Q: What are the two sequences?

A: The target is a DUF1858 domain-containing protein from Eubacteriales, possibly just one domain of it: MIVLNEKVIDFNKTIYELCSSDQSISRILAEIGFTDILKLGMINTVGRFMTIPKGASLKKLDLNMVIQAFKEQGYVVIT

The starting binder is a nanobody, numbered sequentially along its chain: QVQLQESGGGLVQPGGSLRLSCIASGRVSSILVIGWFRQVPGKERTFVSGIMLSDGSIYYVNSVKGRFTISRDRAKNTVYLQMNSLKPEDTAVYYCAAFVLDDAKMYWGQGTQVTVSS

This is the structural model for those sequences.
Amino acid sequence: MIVLNEKVIDFNKTIYELCSSDQSISRILAEIGFTDILKLGMINTVGRFMTIPKGASLKKLDLNMVIQAFKEQGYVVIT
Amino acid sequence: QVQLQESGGGLVQPGGSLRLSCIASGRVSSILVIGWFRQVPGKERTFVSGIMLSDGSIYYVNSVKGRFTISRDRAKNTVYLQMNSLKPEDTAVYYCAAFVLDDAKMYWGQGTQVTVSS
């Protein structure tokens, strides 16, 4: 879904798909605590299986805080 | 602390099949993902297929979907890559890799050569 003049992030997509289309997503994820998964080789491997909700669960991060971090950066979050 | 051993490579004609095996040993309970990569001389390793061991999720790159099947045997700590309908473009050294989240590290096997040639 495209909202006029707003950035959209679909949490149902893999981290690989998201980071391939929008480099800002990887920066935001790193600031939240996804640093190990976001190393160059890991995006192309683990990132192909990982969604943001799965990663948050594995890292024991509050998904609502992750959603708010993206909203604060101007994203409309699809869950 | 994780060791991987690939096997099953070889020479095969186009349209043929091979089955690769990846046996994991050491701290195998720590592995989050086992994946297959391939490398052509002069190029970087590229991802082929993988399986997340925690929930069984499987991924294939588009060029191998419908031709390759990844599976696992928990009792043998082994992941298989069944490669059917092989093409010359599939010729590469195939590597097994394991990602251990707590270590933030990939562990690699030594590779097995797959050659598809008439």

Q: Where is the site?

A: It is a mostly helical target surface, where hydrophobic M42, V46, F49, M50 and L58 lie alongside polar T45 and charged D36, R48 and K54. The nanobody meets it with its three CDR loops and framework residues F37 and F47. All structures and binding effects here come from computation, not measurement.

Q: What does D55V in CDR2 do?

A: It is predicted to destabilize the complex. Binder D55 forms a salt bridge with target K54, which valine cannot do. The variant has no reliable pose, so blaming the lost charge is an inference. The starting design remains the current lead.

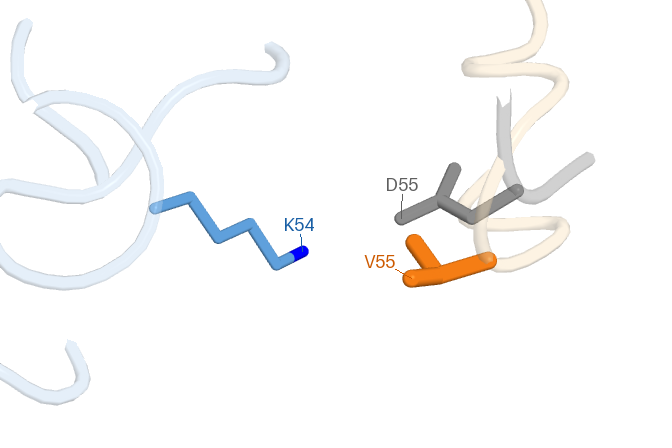
D55V near target K54, with the old side chain gray, the new one orange and target residues blue. Here and below, any dashes link polar atoms that lie close in one sampled model; only those that persist from model to model count as bonds in the text.

Q: How about V33A+M52F, in CDR1 and CDR2?

A: This variant is expected to be a stronger binder and becomes the current lead. Binder A33 keeps valine's contact with target F49. Binder M52 touches target F49 and M50, while F52 also reaches K54 and L58, and framework W108 gains target T45. An aromatic ring plausibly covers this largely hydrophobic patch better, though neither edit is isolated.

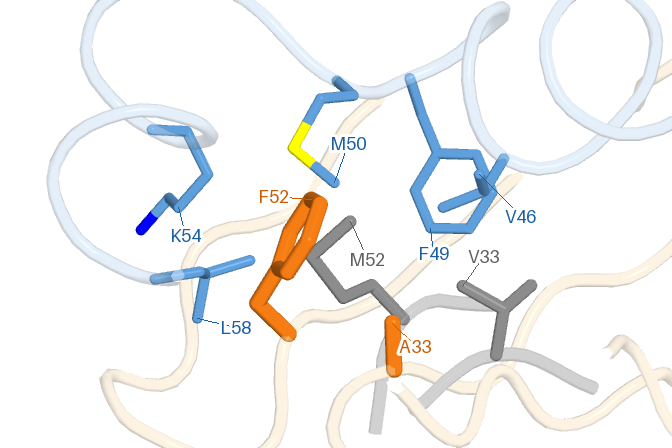
V33A+M52F with target V46, F49, M50, K54 and L58.

Q: And S54D in CDR2?

A: It is predicted to stabilize the complex and is carried forward. The serine only grazes target L58, whereas the aspartate joins binder D55 in salt-bridging target K54. That charge pairing seems to outweigh losing binder S57's hydrogen bond to the same lysine and binder A104's contact with target D36.

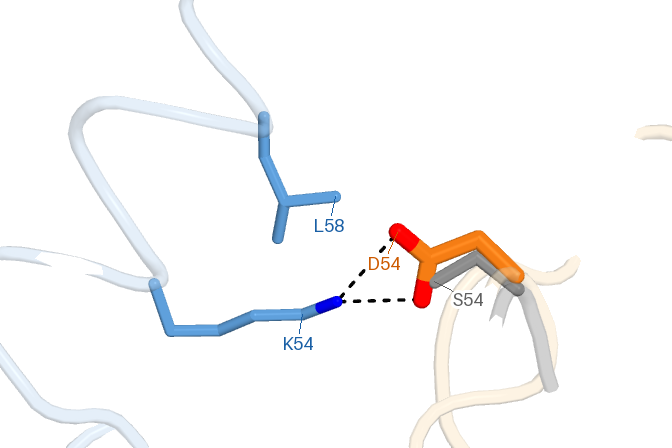
S54D with target K54 and L58.

Q: What happens with A33Y+G35I in CDR1?

A: A much weaker binder is expected, so both are dropped. Binder Y33 trades target F49 for V46 and a hydrogen bond to the backbone of target I37. Binder I35 presses against target V46 and F49, where glycine hardly reaches. But binder F47, Y59 and F99 each lose a contact, suggesting that the added bulk disturbs the surrounding fit.

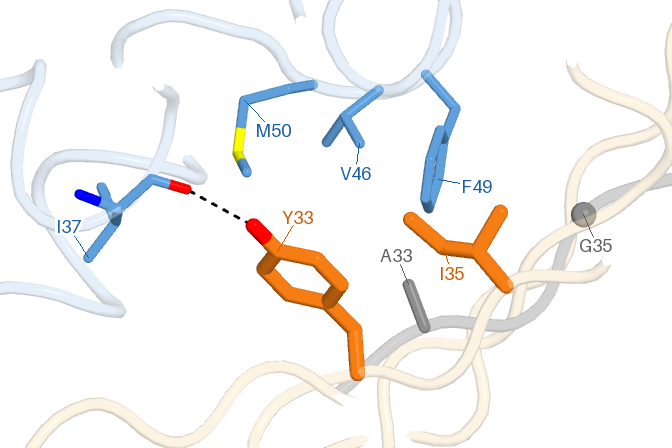
A33Y+G35I with target I37, V46, F49 and M50.

Q: What about D55Q+F99Y, in CDR2 and CDR3?

A: The pair is predicted to destabilize the complex and is not kept. Binder Y99 retains target M42 and V46 and adds M50, but neutral Q55 only brushes target K54. The lost salt bridge could be responsible, as could a hydroxyl among hydrophobic residues.

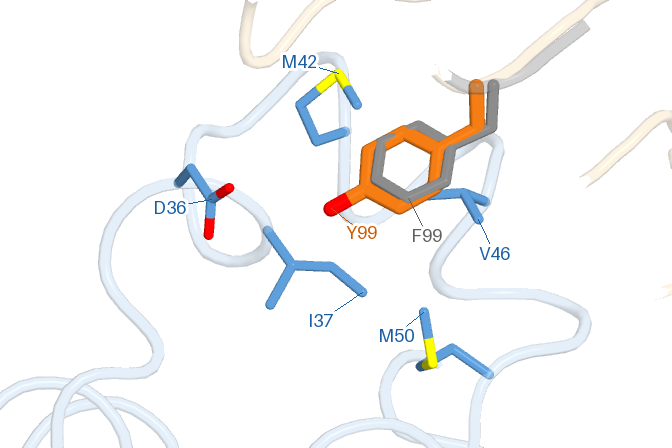
F99Y with target D36, I37, M42, V46 and M50.

Q: How does M106T in CDR3 fare?

A: Predicted binding is about unchanged, and the current lead stays. Methionine lies against target M42 and T45, while threonine hydrogen-bonds to target T45 and the backbone of G41. Binder F99 meanwhile exchanges target M42 for T45 and F49, so gains and losses may cancel.

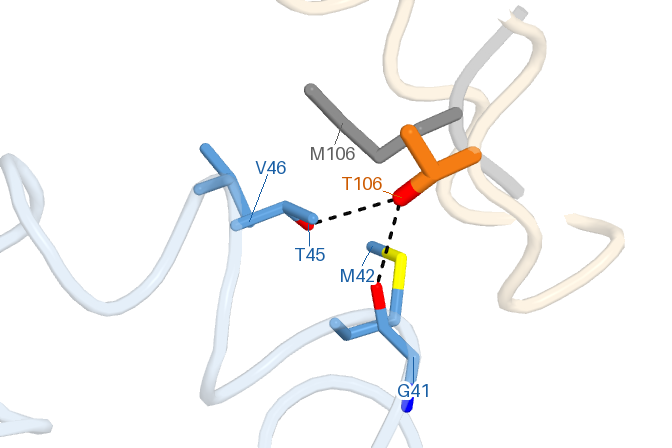
M106T with target G41, M42, T45 and V46.

Q: What comes of A33W+D55M?

A: It is predicted to destabilize the complex severely and is set aside. Binder W33 still meets target F49, but M55 gives up the salt bridge and finds no lasting partner. Binder F52 loses target L58, and Y59 loses target F49 and T51. Crowding and lost charge may both contribute.

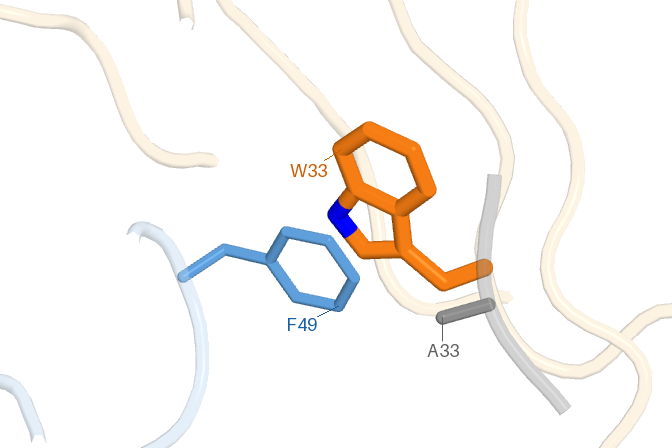
A33W with target F49.

Q: And F99V by itself?

A: This is expected to be a far weaker binder, so the current lead stands. The pose shifts, with the valine meeting target T45, V46 and F49 instead of M42 and V46. Despite new contacts elsewhere, binder L32, F37 and F47 lose target L58, T45 and R48, respectively. In this background, removing the ring appears to unseat the nanobody.

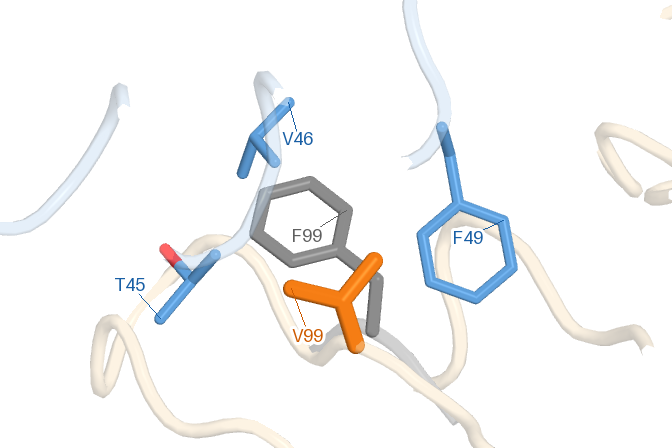
F99V with target T45, V46 and F49, the old binder laid onto the new pose.

Q: What does Y59G in CDR2 do?

A: A more stable complex is predicted, making this the current lead. The tyrosine rests against target F49 and T51, while glycine scarcely reaches F49. The contacts do not explain the gain; removing the ring might relieve strain.

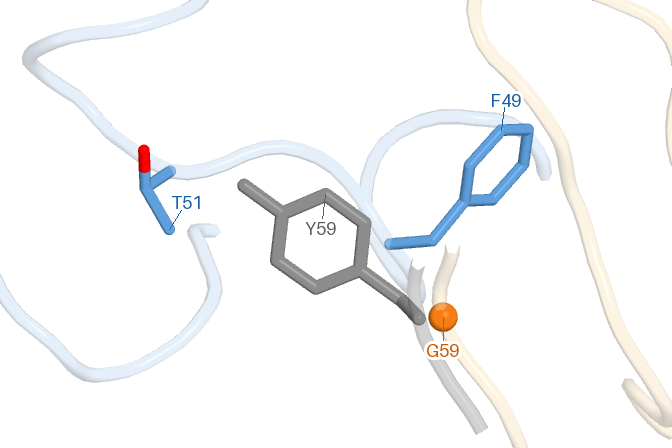
Y59G with target F49 and T51.

Q: How about G50A+M106L, in CDR2 and CDR3?

A: The variant is expected to be a weaker binder and is left behind. Binder A50 makes fuller contact with target F49 than glycine does, and L106 keeps target T45 while swapping M42 for V46. Binder F52 loses target V46. Even a methyl group may intrude here, but the leucine could equally be responsible.

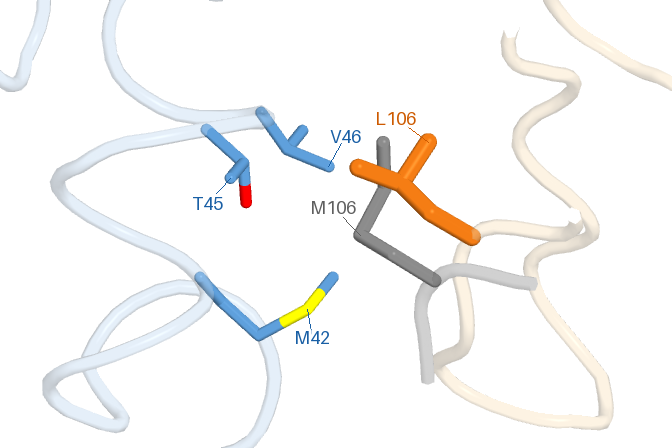
M106L with target M42, T45 and V46.

Q: What about F52Y+D54Y?

A: It is predicted to destabilize the complex greatly, and neither edit stays. No dependable pose emerges, so the new contacts are unknown. Chemically, binder Y52 adds a hydroxyl to a ring in mostly hydrophobic surroundings, and Y54 removes a charge paired with target K54.

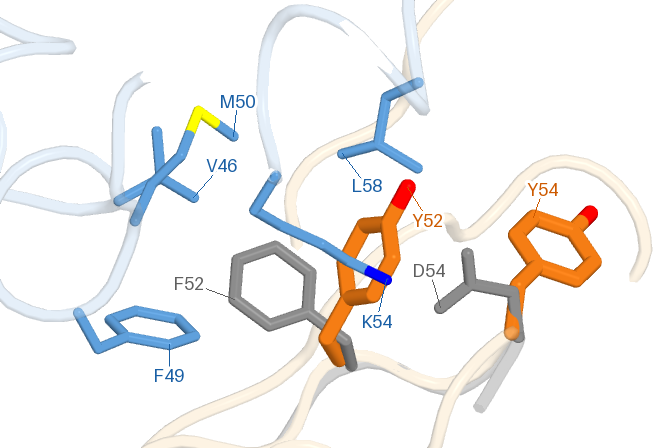
F52Y+D54Y with target V46, F49, M50, K54 and L58, the variant laid onto the earlier design's pose.

Q: And G50F+G59S?

A: Expect a much weaker binder, leaving the current lead in place. Binder S59, like glycine, only skims target F49. Binder F50 sits against that ring, while F52 again loses target V46. Bulk at binder position 50 may displace better packing, though this pair cannot establish that.

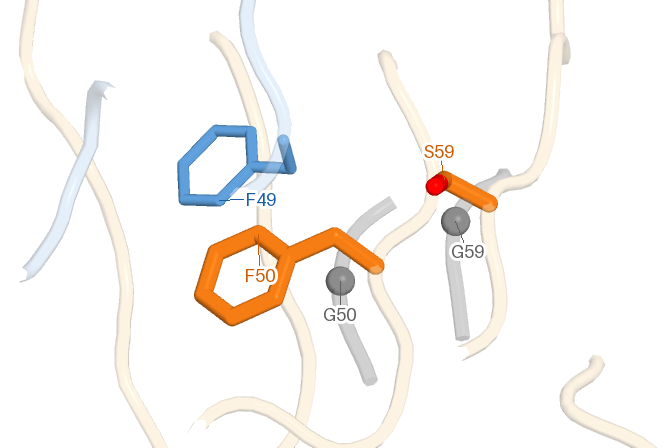
G50F+G59S with target F49.

Q: What happens with F99V+M106T?

A: Together they are predicted to stabilize the complex, giving a new current lead. Binder V99 keeps phenylalanine's partners, target M42 and V46, and T106 replaces methionine's hydrophobic contact at target M42 with hydrogen bonds to T45 and the G41 backbone. Binder L101 gains target D36, and A104 gains target K39.

Neither edit helps in its earlier solo variant. The hydrogen bonds may hold CDR3 where valine fits, but the background now also includes Y59G, which could matter.

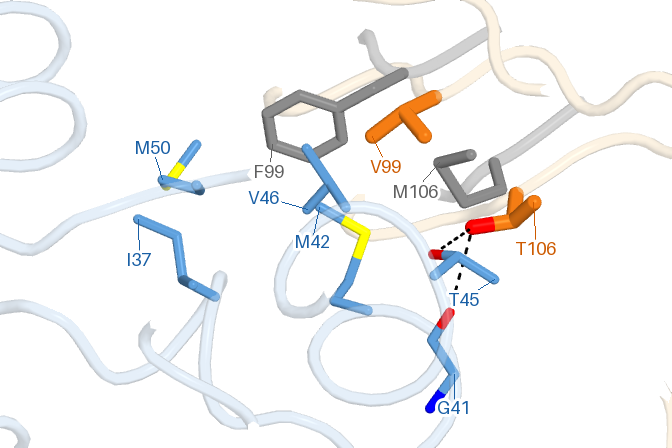
F99V+M106T with target I37, G41, M42, T45, V46 and M50.

Q: How does A104P+T106D in CDR3 fare?

A: A large destabilization is predicted, and both are discarded. Binder P104 loses alanine's contact with target K39, and D106 loses threonine's hydrogen bonds. Binder D102 also comes close to target D36, a like charge. Proline may distort the loop, and aspartate lacks threonine's hydrogen-bond donor.

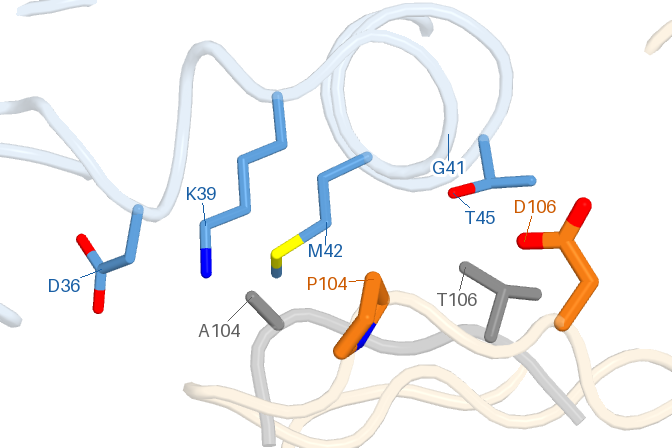
A104P+T106D with target D36, K39, G41, M42 and T45.

Q: What about F52W+A104G?

A: This one is expected to be a far weaker binder and is not adopted. Binder W52 touches the same target residues as phenylalanine. Binder G104 loses target K39 and only grazes M42, and T106 loses its bond to the target G41 backbone. A looser CDR3 or an oversized ring could explain the result.

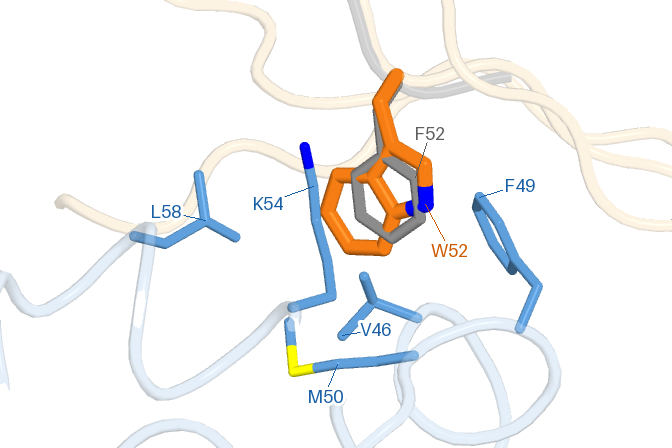
F52W with target V46, F49, M50, K54 and L58.

Q: And G50L alone?

A: It is predicted to destabilize the complex sharply, so glycine stays. Where glycine lightly touches target F49, leucine contacts target V46, and binder A33 loses F49. With the alanine and phenylalanine variants, this suggests little room for a side chain here.

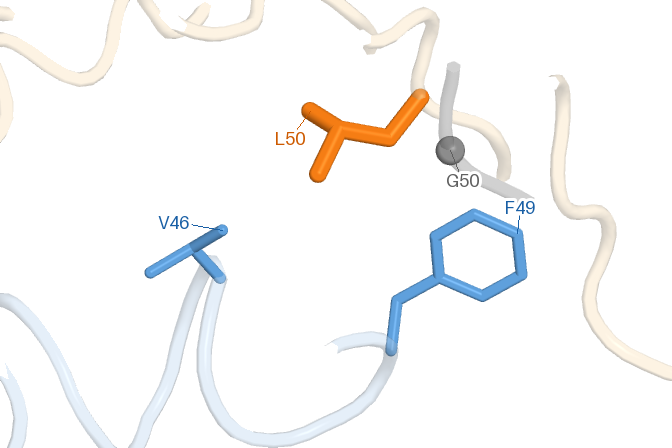
G50L with target V46 and F49.

Q: What does L53F in CDR2 do?

A: Predicted stability is much the same, and the current lead holds. Neither side chain makes lasting contact with the target.

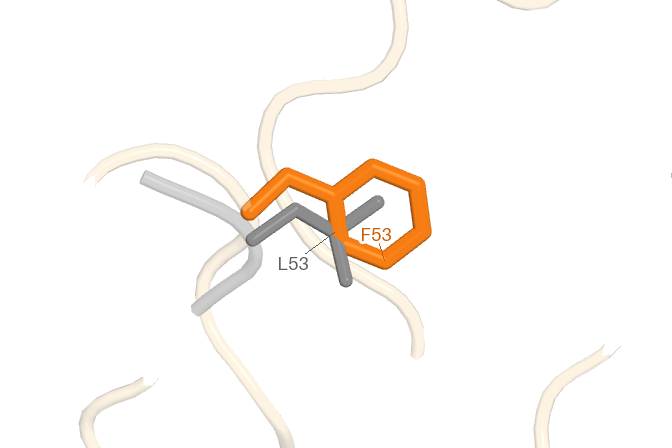
L53F, with no target residue close enough to draw.

Q: How about L53F+I58T, both in CDR2?

A: No real change in binding is expected, and the pair is not kept. Both binder positions stay clear of the target before and after.

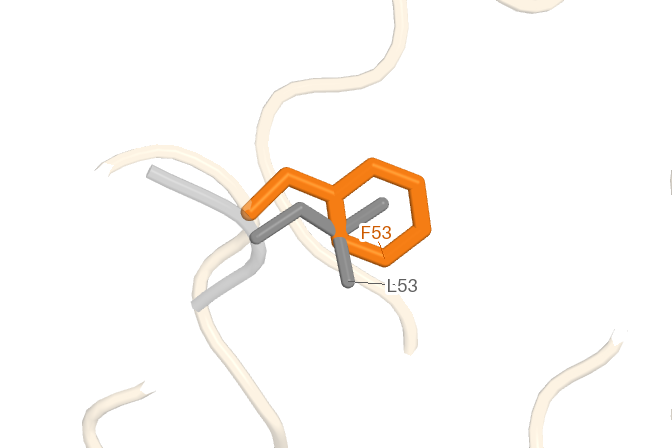
L53F from L53F+I58T, with no target residue near enough to show.

Q: And I58T alone?

A: It is expected to bind about as well as the current lead, which stays. With no steady target contact either way, the added polarity seems to matter little.

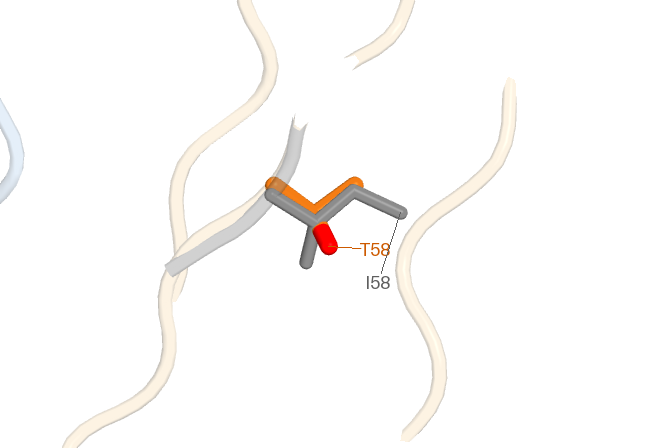
I58T, with no target residue within drawing range.

Q: Which design comes out best overall?

A: The one carrying V33A+M52F+S54D+Y59G+F99V+M106T is expected to be a far stronger binder than the start, with a confidently predicted interface. Its sequence is: QVQLQESGGGLVQPGGSLRLSCIASGRVSSILAIGWFRQVPGKERTFVSGIFLDDGSIGYVNSVKGRFTISRDRAKNTVYLQMNSLKPEDTAVYYCAAVVLDDAKTYWGQGTQVTVSS

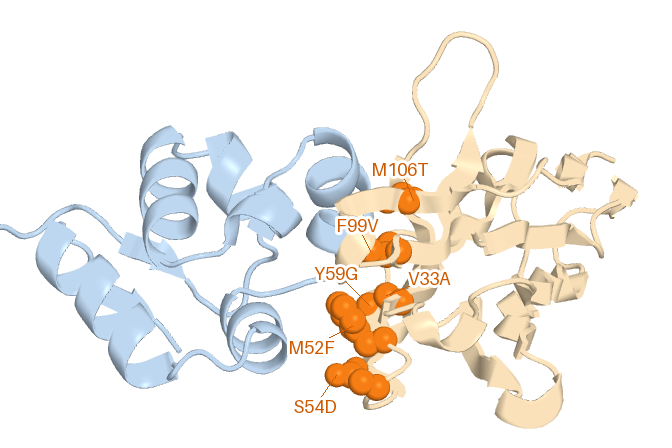
The whole final complex, with the target pale blue, the binder pale orange and side chains that differ from the start as orange spheres.

Q: What does this target want from a binder?

A: The predictions favor hydrophobic cover around target F49, given room to fit. Binder F52 spans the patch from target V46 to L58, supported by L32, A33 and framework F47, with glycines at binder positions 50 and 59. Target K54 favors acidic partners at binder positions 54 and 55.

In CDR3, the predictions favor V99 against target M42 and V46 in combination with T106, whose hydroxyl suits target G41 and T45. Binder L101 and A104 meet target D36 and K39, while framework F37 and W108 flank target T45.

They argue against bulk at binder position 50, removing the charge at 55, and F99V without its partner edits. Large residues at binder positions 33 and 35, tyrosine or tryptophan at 52, proline or glycine at 104 and aspartate at 106 also look unfavorable, though these appear only in combinations. Binder positions 53 and 58 show no preference among the residues tried.